# Fitting a nanobody to the strands and loops of RelE

A protein surface that mixes greasy and polar groups asks two things of a binder: cover the hydrocarbon, and replace the hydrogen bonds to water that the polar groups give up. The site here is such a surface, with tyrosines, valines and polar side chains sharing a set of β-strands beside a charged tail. It belongs to the addiction module toxin RelE from an unclassified Planctomycetota bacterium.

The target sequence: MRVIGRPLLESFWKKHPQARNPLVRWVDIVEGAAWGSFADIRRTFRSADLYPVGGMRYVVFNIGGSKFRLTATIQYARRDIQGTVVISQIETHPEYDKH

The starting nanobody, 120 residues long: QVQLVESGGGLVQAGGSLRLSCAASGSSSPAFVMGWYRQAPGKQREVVATSEIAGITYYADSVKGRFTISRDNDKNTVDLQMNNLKPEDTADYYCRADYFLRSGKLEGYWGQGTQVTVSS

Here is the predicted structure of the unmutated complex.
Amino acid sequence: MRVIGRPLLESFWKKHPQARNPLVRWVDIVEGAAWGSFADIRRTFRSADLYPVGGMRYVVFNIGGSKFRLTATIQYARRDIQGTVVISQIETHPEYDKH
Amino acid sequence: QVQLVESGGGLVQAGGSLRLSCAASGSSSPAFVMGWYRQAPGKQREVVATSEIAGITYYADSVKGRFTISRDNDKNTVDLQMNNLKPEDTADYYCRADYFLRSGKLEGYWGQGTQVTVSS
């Protein structure tokens, strides 16, 4: 998969250094993957969730266990087309806000 | 609580233009998705356009090239510029904002609606 929106991740881990290694690992896994469906995503990331909102479908990834949440849109891979992951948001998970 | 306040509806002749505005309040975080939906009498509510926090937009096929959604994350506002209006655009227009809850679920909030009437 091609990953679009890496500057969002870089800006985020400047504020949250704990996110850098998990996000770098997530990018490496995603760039090595060829996802043809949401089932393929769930095979790679068991905790991934699908959220239909309006005319869009968003996939939510849990990063660093449950510490961080990454939300993206997915253009699935096909035989002759590389898939694309467009990062929409990276944030601290609500469980971290309890401090 | 999240509250959405809509404005800009009215009566316009076919070929005319309107701009709808919506302001969201009551959350310290910006909405993940903001958008416009519409409902004509006797029909189901349908999506018109959405804008997510990173600037990705969606348009229904019936409005592509005529409507433009824009968003200001600092003001928590979303606007819909509607050009070349047609009688079939006549509907109640609703603002919606979707927020991530502490549980990690998305929850949507609706505005009160604003009427758009396009006369032939």

Numbering is sequential along each chain and follows no antibody scheme. Every structure and every effect on binding described here is a computer prediction, not a measurement. Each step edits the working design, the best so far. At first that is the starting nanobody, which has no reliable placement on the target.

## CDR1 and CDR3 at the strand surface

Step 1, F32I+D98E, ranks worse than the start. It exchanges an aromatic ring in CDR1 for a branched chain and lengthens an acid in CDR3. Neither version docks convincingly, so contacts cannot explain the difference, and both edits are dropped.

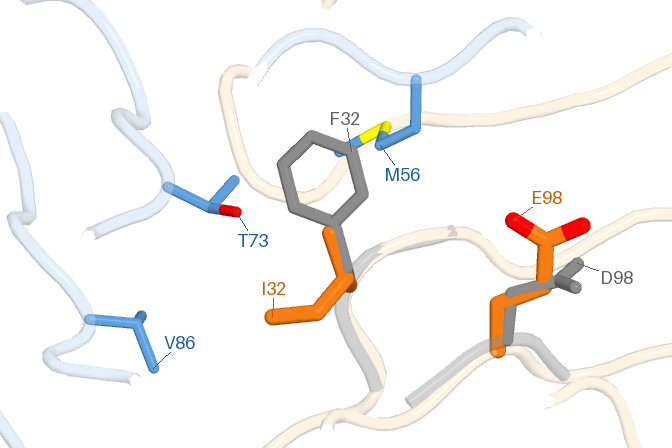
F32I+D98E near target Met56, Thr73 and Val86, with the old binder laid onto the new pose; old side chains are gray, new ones orange and target residues blue. Dashes in these pictures mark polar contacts in a single prediction; a bond that most other predictions lack is treated as absent in the text.

Step 2 is S29R+F100W, and the predicted effect is positive. A defined pose appears, with CDR3's Trp100 lying against target Tyr51, Val60 and Arg69, while CDR1's Arg29 just grazes target His99. A broad indole suits a patch made of a ring, a valine and an arginine's long side chain, though this step cannot divide the credit. Both edits enter the working design.

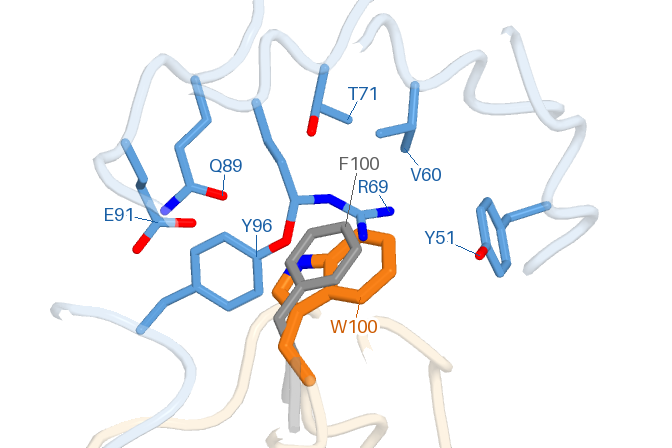
F100W among target Tyr51, Val60, Arg69 and Gln89.

With R29L+T50V in step 3, predicted binding is far weaker. The pose becomes uncertain, taking with it Arg29's light touch on target His99 and CDR2 Thr50's contact with target Gly54. Both edits replace polar groups with hydrocarbon, which may suit these loops poorly. Neither is kept.

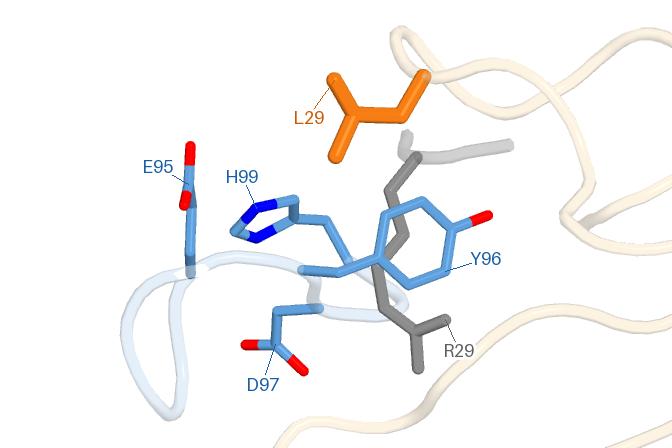
R29L beside target Glu95, Tyr96, Asp97 and His99.

## The target's glycine loop and charged tail

Step 4, Y58K, scores above the working design and is adopted. The binder's Tyr58, in CDR2, rested on target Gly55 and Met56, whereas the lysine rests only on Met56. The gains lie elsewhere: binder Arg29 hydrogen-bonds to the backbone of target Glu95, Phe32 reaches target Ser88, and Glu52 hydrogen-bonds to the target's own Tyr58. Perhaps replacing a rigid ring with a flexible chain lets the whole nanobody settle.

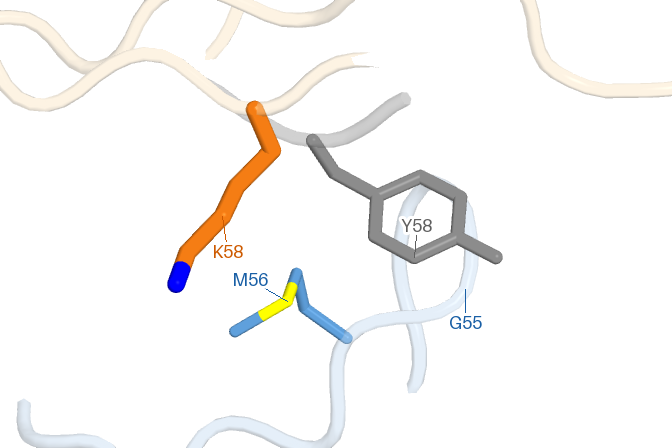
Y58K next to target Gly55 and Met56.

Step 5 brings S27Y+R29K, and the modelled interaction gets weaker. Binder Ser27 had hydrogen-bonded to target Asp97, but the tyrosine finds no lasting partner. Lys29 forms a salt bridge with target Glu91, giving up arginine's contacts with Pro94 and Glu95, and binder Gly104 loses its backbone bond to target Tyr51. One new charge pair apparently cannot cover these losses, and Ser27 and Arg29 stay.

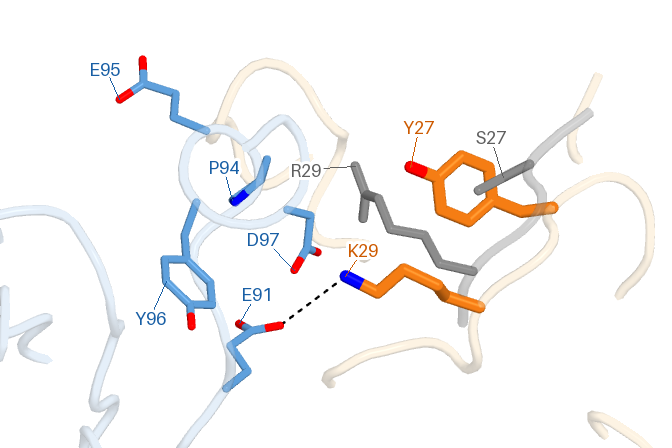
S27Y+R29K with target Glu91, Pro94, Glu95 and Asp97.

R29I+I56L, step 6, ranks far worse and is discarded. No dependable pose remains. Isoleucine cannot make Arg29's side-chain hydrogen bond to the target's Glu95 backbone, and leucine reshapes a CDR2 residue that brushed target Val86, Ile87 and Ser88. Either could contribute.

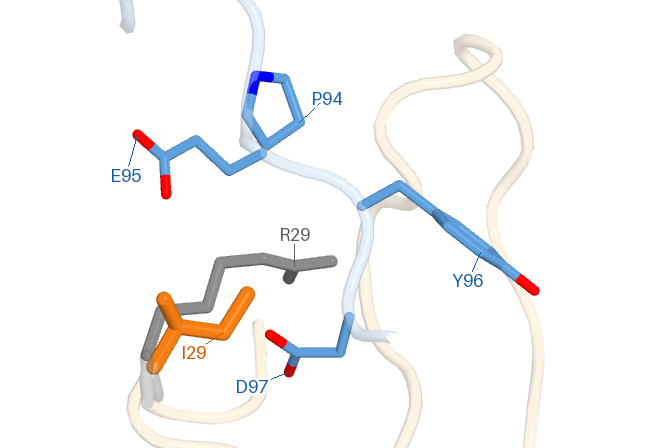
R29I, with the variant laid onto the earlier pose, near target Pro94, Glu95, Tyr96 and Asp97.

## CDR3 around the target's Tyr51

For W100Q+L106E in step 7, the predicted effect is strongly negative. In the working design, Trp100 covers target Tyr51, Val60 and Arg69 and hydrogen-bonds to Gln89, while Leu106 sits against target Tyr51 and Val53. The variant cannot be placed reliably, plausibly because an amide and an acid make poor cover for this largely nonpolar patch. Both edits are rejected.

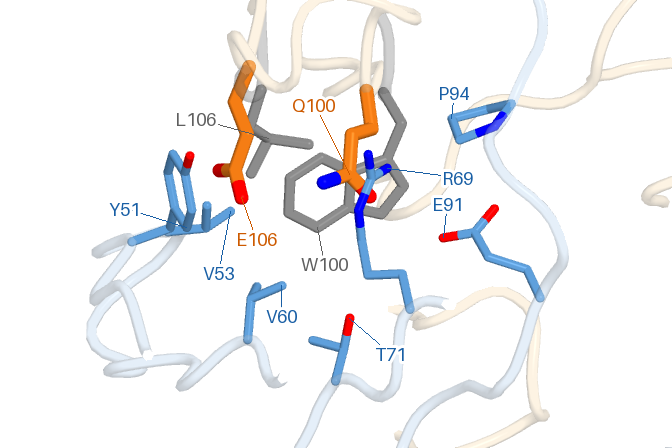
W100Q+L106E, with the variant laid onto the earlier pose, near target Tyr51, Val53, Val60 and Arg69.

Step 8, G104W, scores below the working design. Gly104 hydrogen-bonded to target Tyr51 through its backbone. Tryptophan keeps that bond, adds bonds to target Arg69 and His93, and spreads over Arg69 and the stretch from Glu91 to Pro94. However, binder Arg29 loses its bond to target Glu95, and Arg102 leaves target Tyr96. The bulk seems to gain local contacts at the expense of the hold on the tail, so glycine stays.

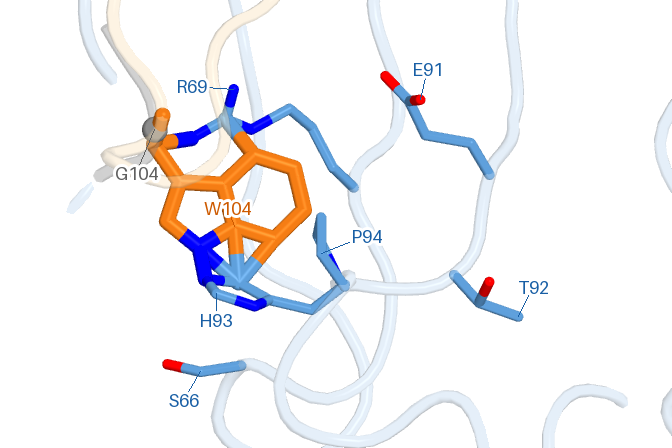
G104W against target Arg69, Glu91, Thr92, His93 and Pro94.

Step 9 is the reversion W100F, and predicted binding is weaker. Phenylalanine still meets target Val60 and Arg69 and picks up Thr71, but it misses Tyr51 and has no NH to offer Gln89. Farther away, binder Arg29 loses its bond to target Glu95, Val33 leaves target Tyr58, and Ile53 leaves Gln89. This single edit shows that tryptophan helps in its own right, probably through both its size and its hydrogen bond, and Trp100 is retained.

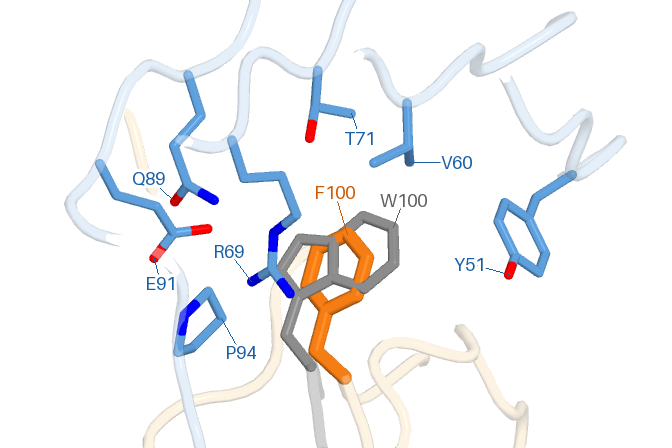
W100F among target Tyr51, Val60, Arg69, Thr71 and Gln89.

## The patch around the target's Tyr58, Ser88 and Gln89

Step 10, F32Y+I56Q, scores far below the working design. Binder Phe32 had nestled among target Tyr58, Thr71, Ser88 and Gln89, with Ile56 skimming Val86 and its neighbours. The variant has no clear pose. An added hydroxyl may crowd the first site, or an amide may be unwelcome at the second, and neither edit is carried forward.

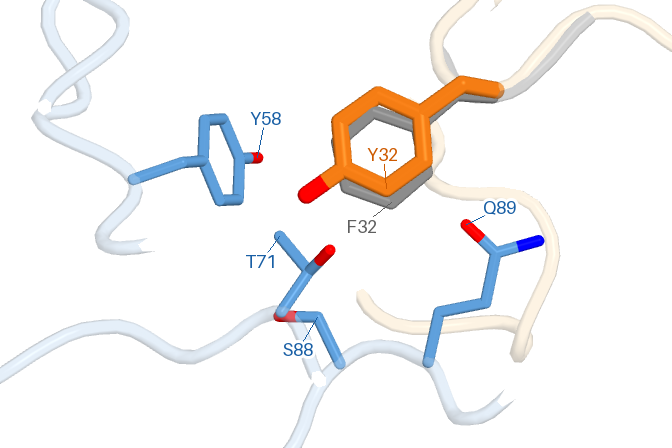
F32Y, with the variant laid onto the earlier pose, near target Tyr58, Thr71, Ser88 and Gln89.

With E52T in step 11, the modelled interaction gets much weaker. Binder Glu52 hydrogen-bonded to target Tyr58 and Ser88; threonine still touches Tyr58 but makes neither bond. Binder Thr50 and Ile56 draw closer to target Gly54 and Ser88, yet Phe32 leaves Ser88, and Arg29 and Trp100 lose their hydrogen bonds. A carboxylate able to accept bonds from both hydroxyls appears to hold the interface in register, so the acid stays.

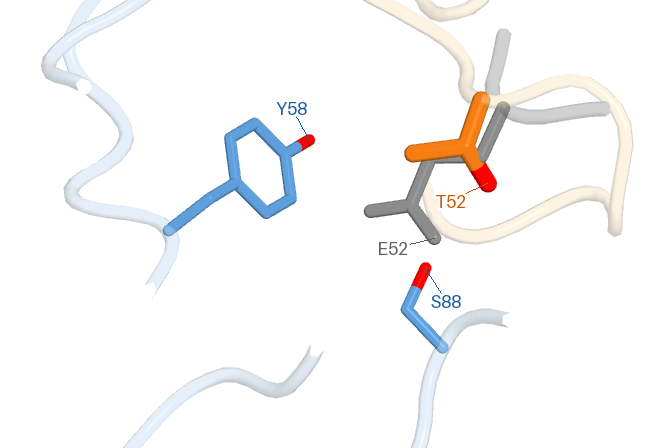
E52T facing target Tyr58 and Ser88.

Step 12, S28R+W100Y, ranks far worse and is set aside. The docking becomes unreliable. Binder Ser28 was only marginally in contact with target Asp97, and a positive charge placed near that acid does not rescue the pair. Tyrosine, like phenylalanine, may be too small to replace Trp100 across target Tyr51, Val60 and Arg69, although the arginine could share the blame.

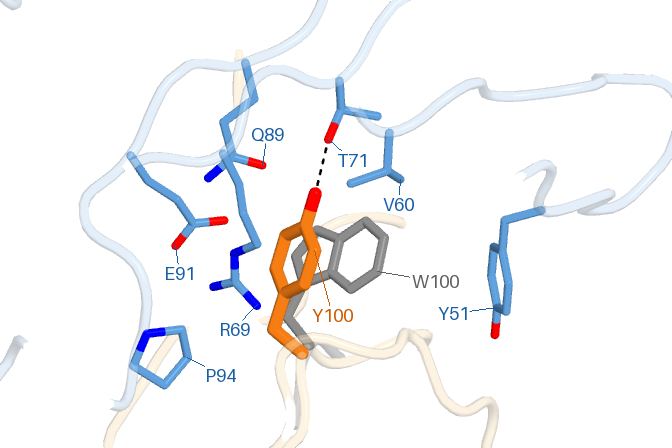
W100Y among target Tyr51, Val60, Arg69 and Gln89.

## CDR1 and its neighbouring loops

Step 13 combines R29T+L101P, and predicted binding is far weaker, with no trustworthy pose. Threonine probably lacks Arg29's reach toward target Pro94 and Glu95. Binder Leu101 made only glancing contact with target Arg69, Pro94 and Tyr96, but proline could distort the backbone right beside Trp100. The working design is unchanged.

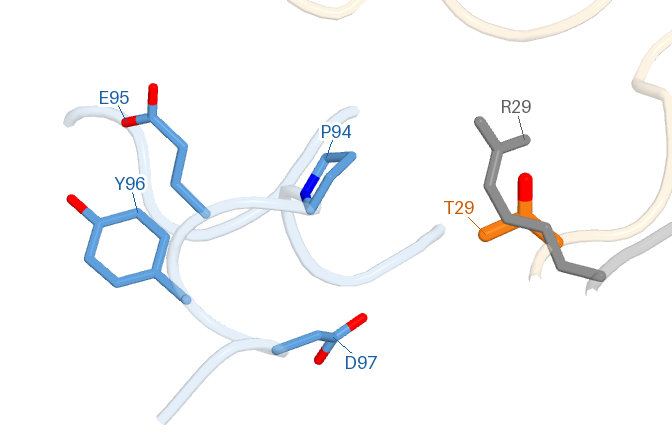
R29T beside target Pro94, Glu95, Tyr96 and Asp97.

The predicted effect of step 14, F32I+T50S, is strongly negative. The nanobody again fails to settle in a definite position. Isoleucine removes the flat ring that lay on target Tyr58, Thr71, Ser88 and Gln89, while serine trims a residue only lightly touching target Gly54. The ring looks the likelier loss, but the pairing leaves that open, and both edits are dropped.

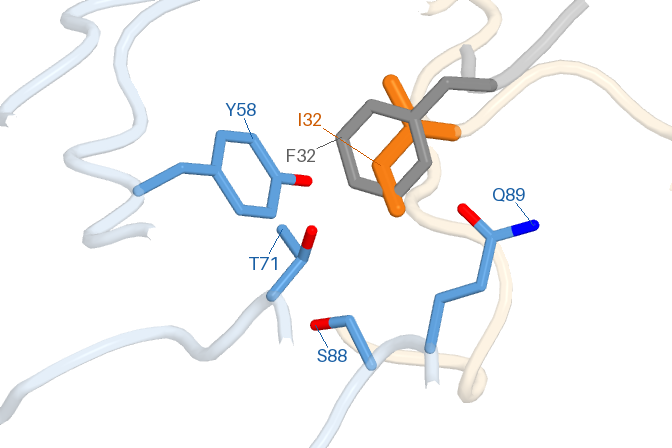
F32I near target Tyr58, Thr71, Ser88 and Gln89.

## CDR2 and the rim of the site

I56L on its own, step 15, scores far below the working design. The side chain's faint contact moves from target Val86, Ile87 and Ser88 to Met56. Binder Thr50 closes on target Gly54 and Lys58 gains a bond to the target's Gly55 backbone, while binder Gly104 loses its bond to target Tyr51. These small shifts hardly explain so large a drop. Isoleucine's branching near the backbone may help shape CDR2, and it is kept.

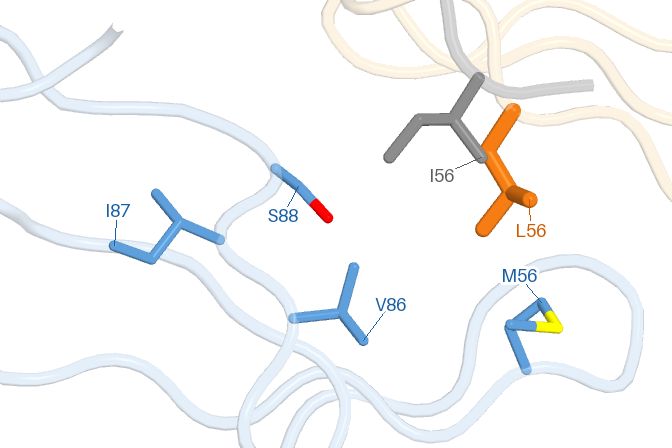
I56L with target Met56, Val86, Ile87 and Ser88.

With E52D+G55N in step 16, predicted binding is stronger. Binder Asp52 preserves glutamate's hydrogen bonds to target Tyr58 and Ser88, and binder position 55 has no persistent contact before or after. Nearby, Thr50 now sits against target Gly54 and bonds to its backbone, and Ala54 meets target Ser88. The shorter acid may draw CDR2 closer, or asparagine may steady the turn. Both edits join the working design.

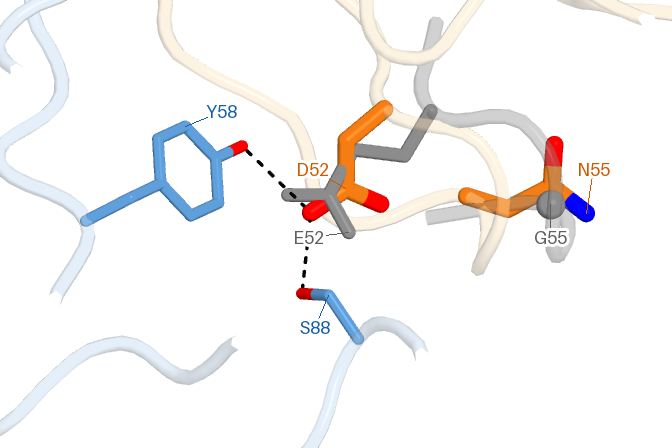
E52D+G55N near target Tyr58 and Ser88.

Step 17, P30T, ranks about the same. Neither proline nor threonine at this CDR1 position holds a contact with the target, which fits the lack of effect. Pro30 stays.

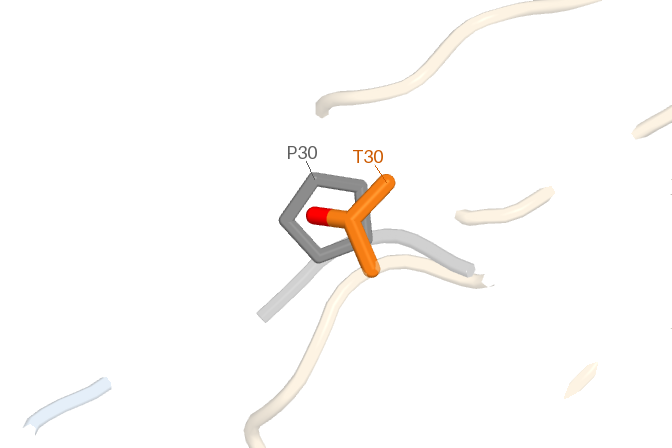
P30T, with no target residue close enough to be drawn.

## What this target wants

The best design is the one from step 16, carrying S29R+E52D+G55N+Y58K+F100W. It ranks far better than the start, and its predicted interface is confident.

Its sequence: QVQLVESGGGLVQAGGSLRLSCAASGSSRPAFVMGWYRQAPGKQREVVATSDIANITKYADSVKGRFTISRDNDKNTVDLQMNNLKPEDTADYYCRADYWLRSGKLEGYWGQGTQVTVSS

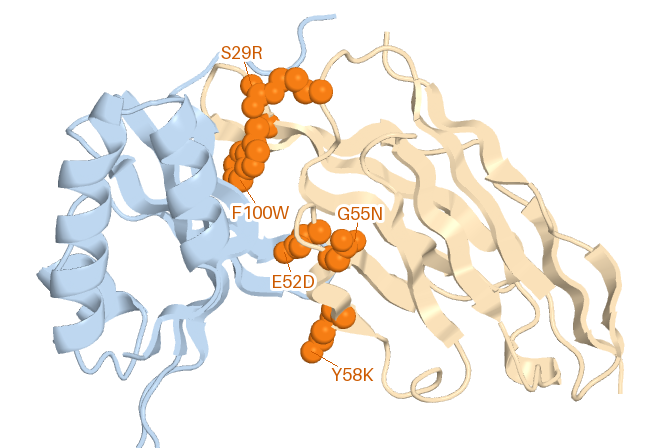
The whole final complex, with the target pale blue, the binder pale orange and side chains that differ from the start as orange spheres.

On the strands, the predictions favor tryptophan at binder position 100, covering target Tyr51 and Val60 and bonding to Gln89, and a carboxylate at 52, bonding to target Tyr58 and Ser88. Single edits support both, as well as isoleucine over leucine at 56, lysine over tyrosine at 58, and glycine over tryptophan at 104, whose backbone bonds to target Tyr51 and Arg69 in the final model.

At the tail, they favor a long, positive side chain at binder position 29, where arginine ends up pairing with target Glu91 and bonding to the Glu95 backbone. Phe32 on target Tyr58, Leu106 on Tyr51 and Val53, Thr50 at Gly54 and Ser27 at Asp97 also look worth keeping, although these positions, like 29, were only changed in pairs.

The predictions argue against smaller rings at 100, losing the acid at 52, and bulk that gains local contacts while loosening others. Even a swap between isomers can be costly here, so each edit is best judged by its modelled effect on the whole interface.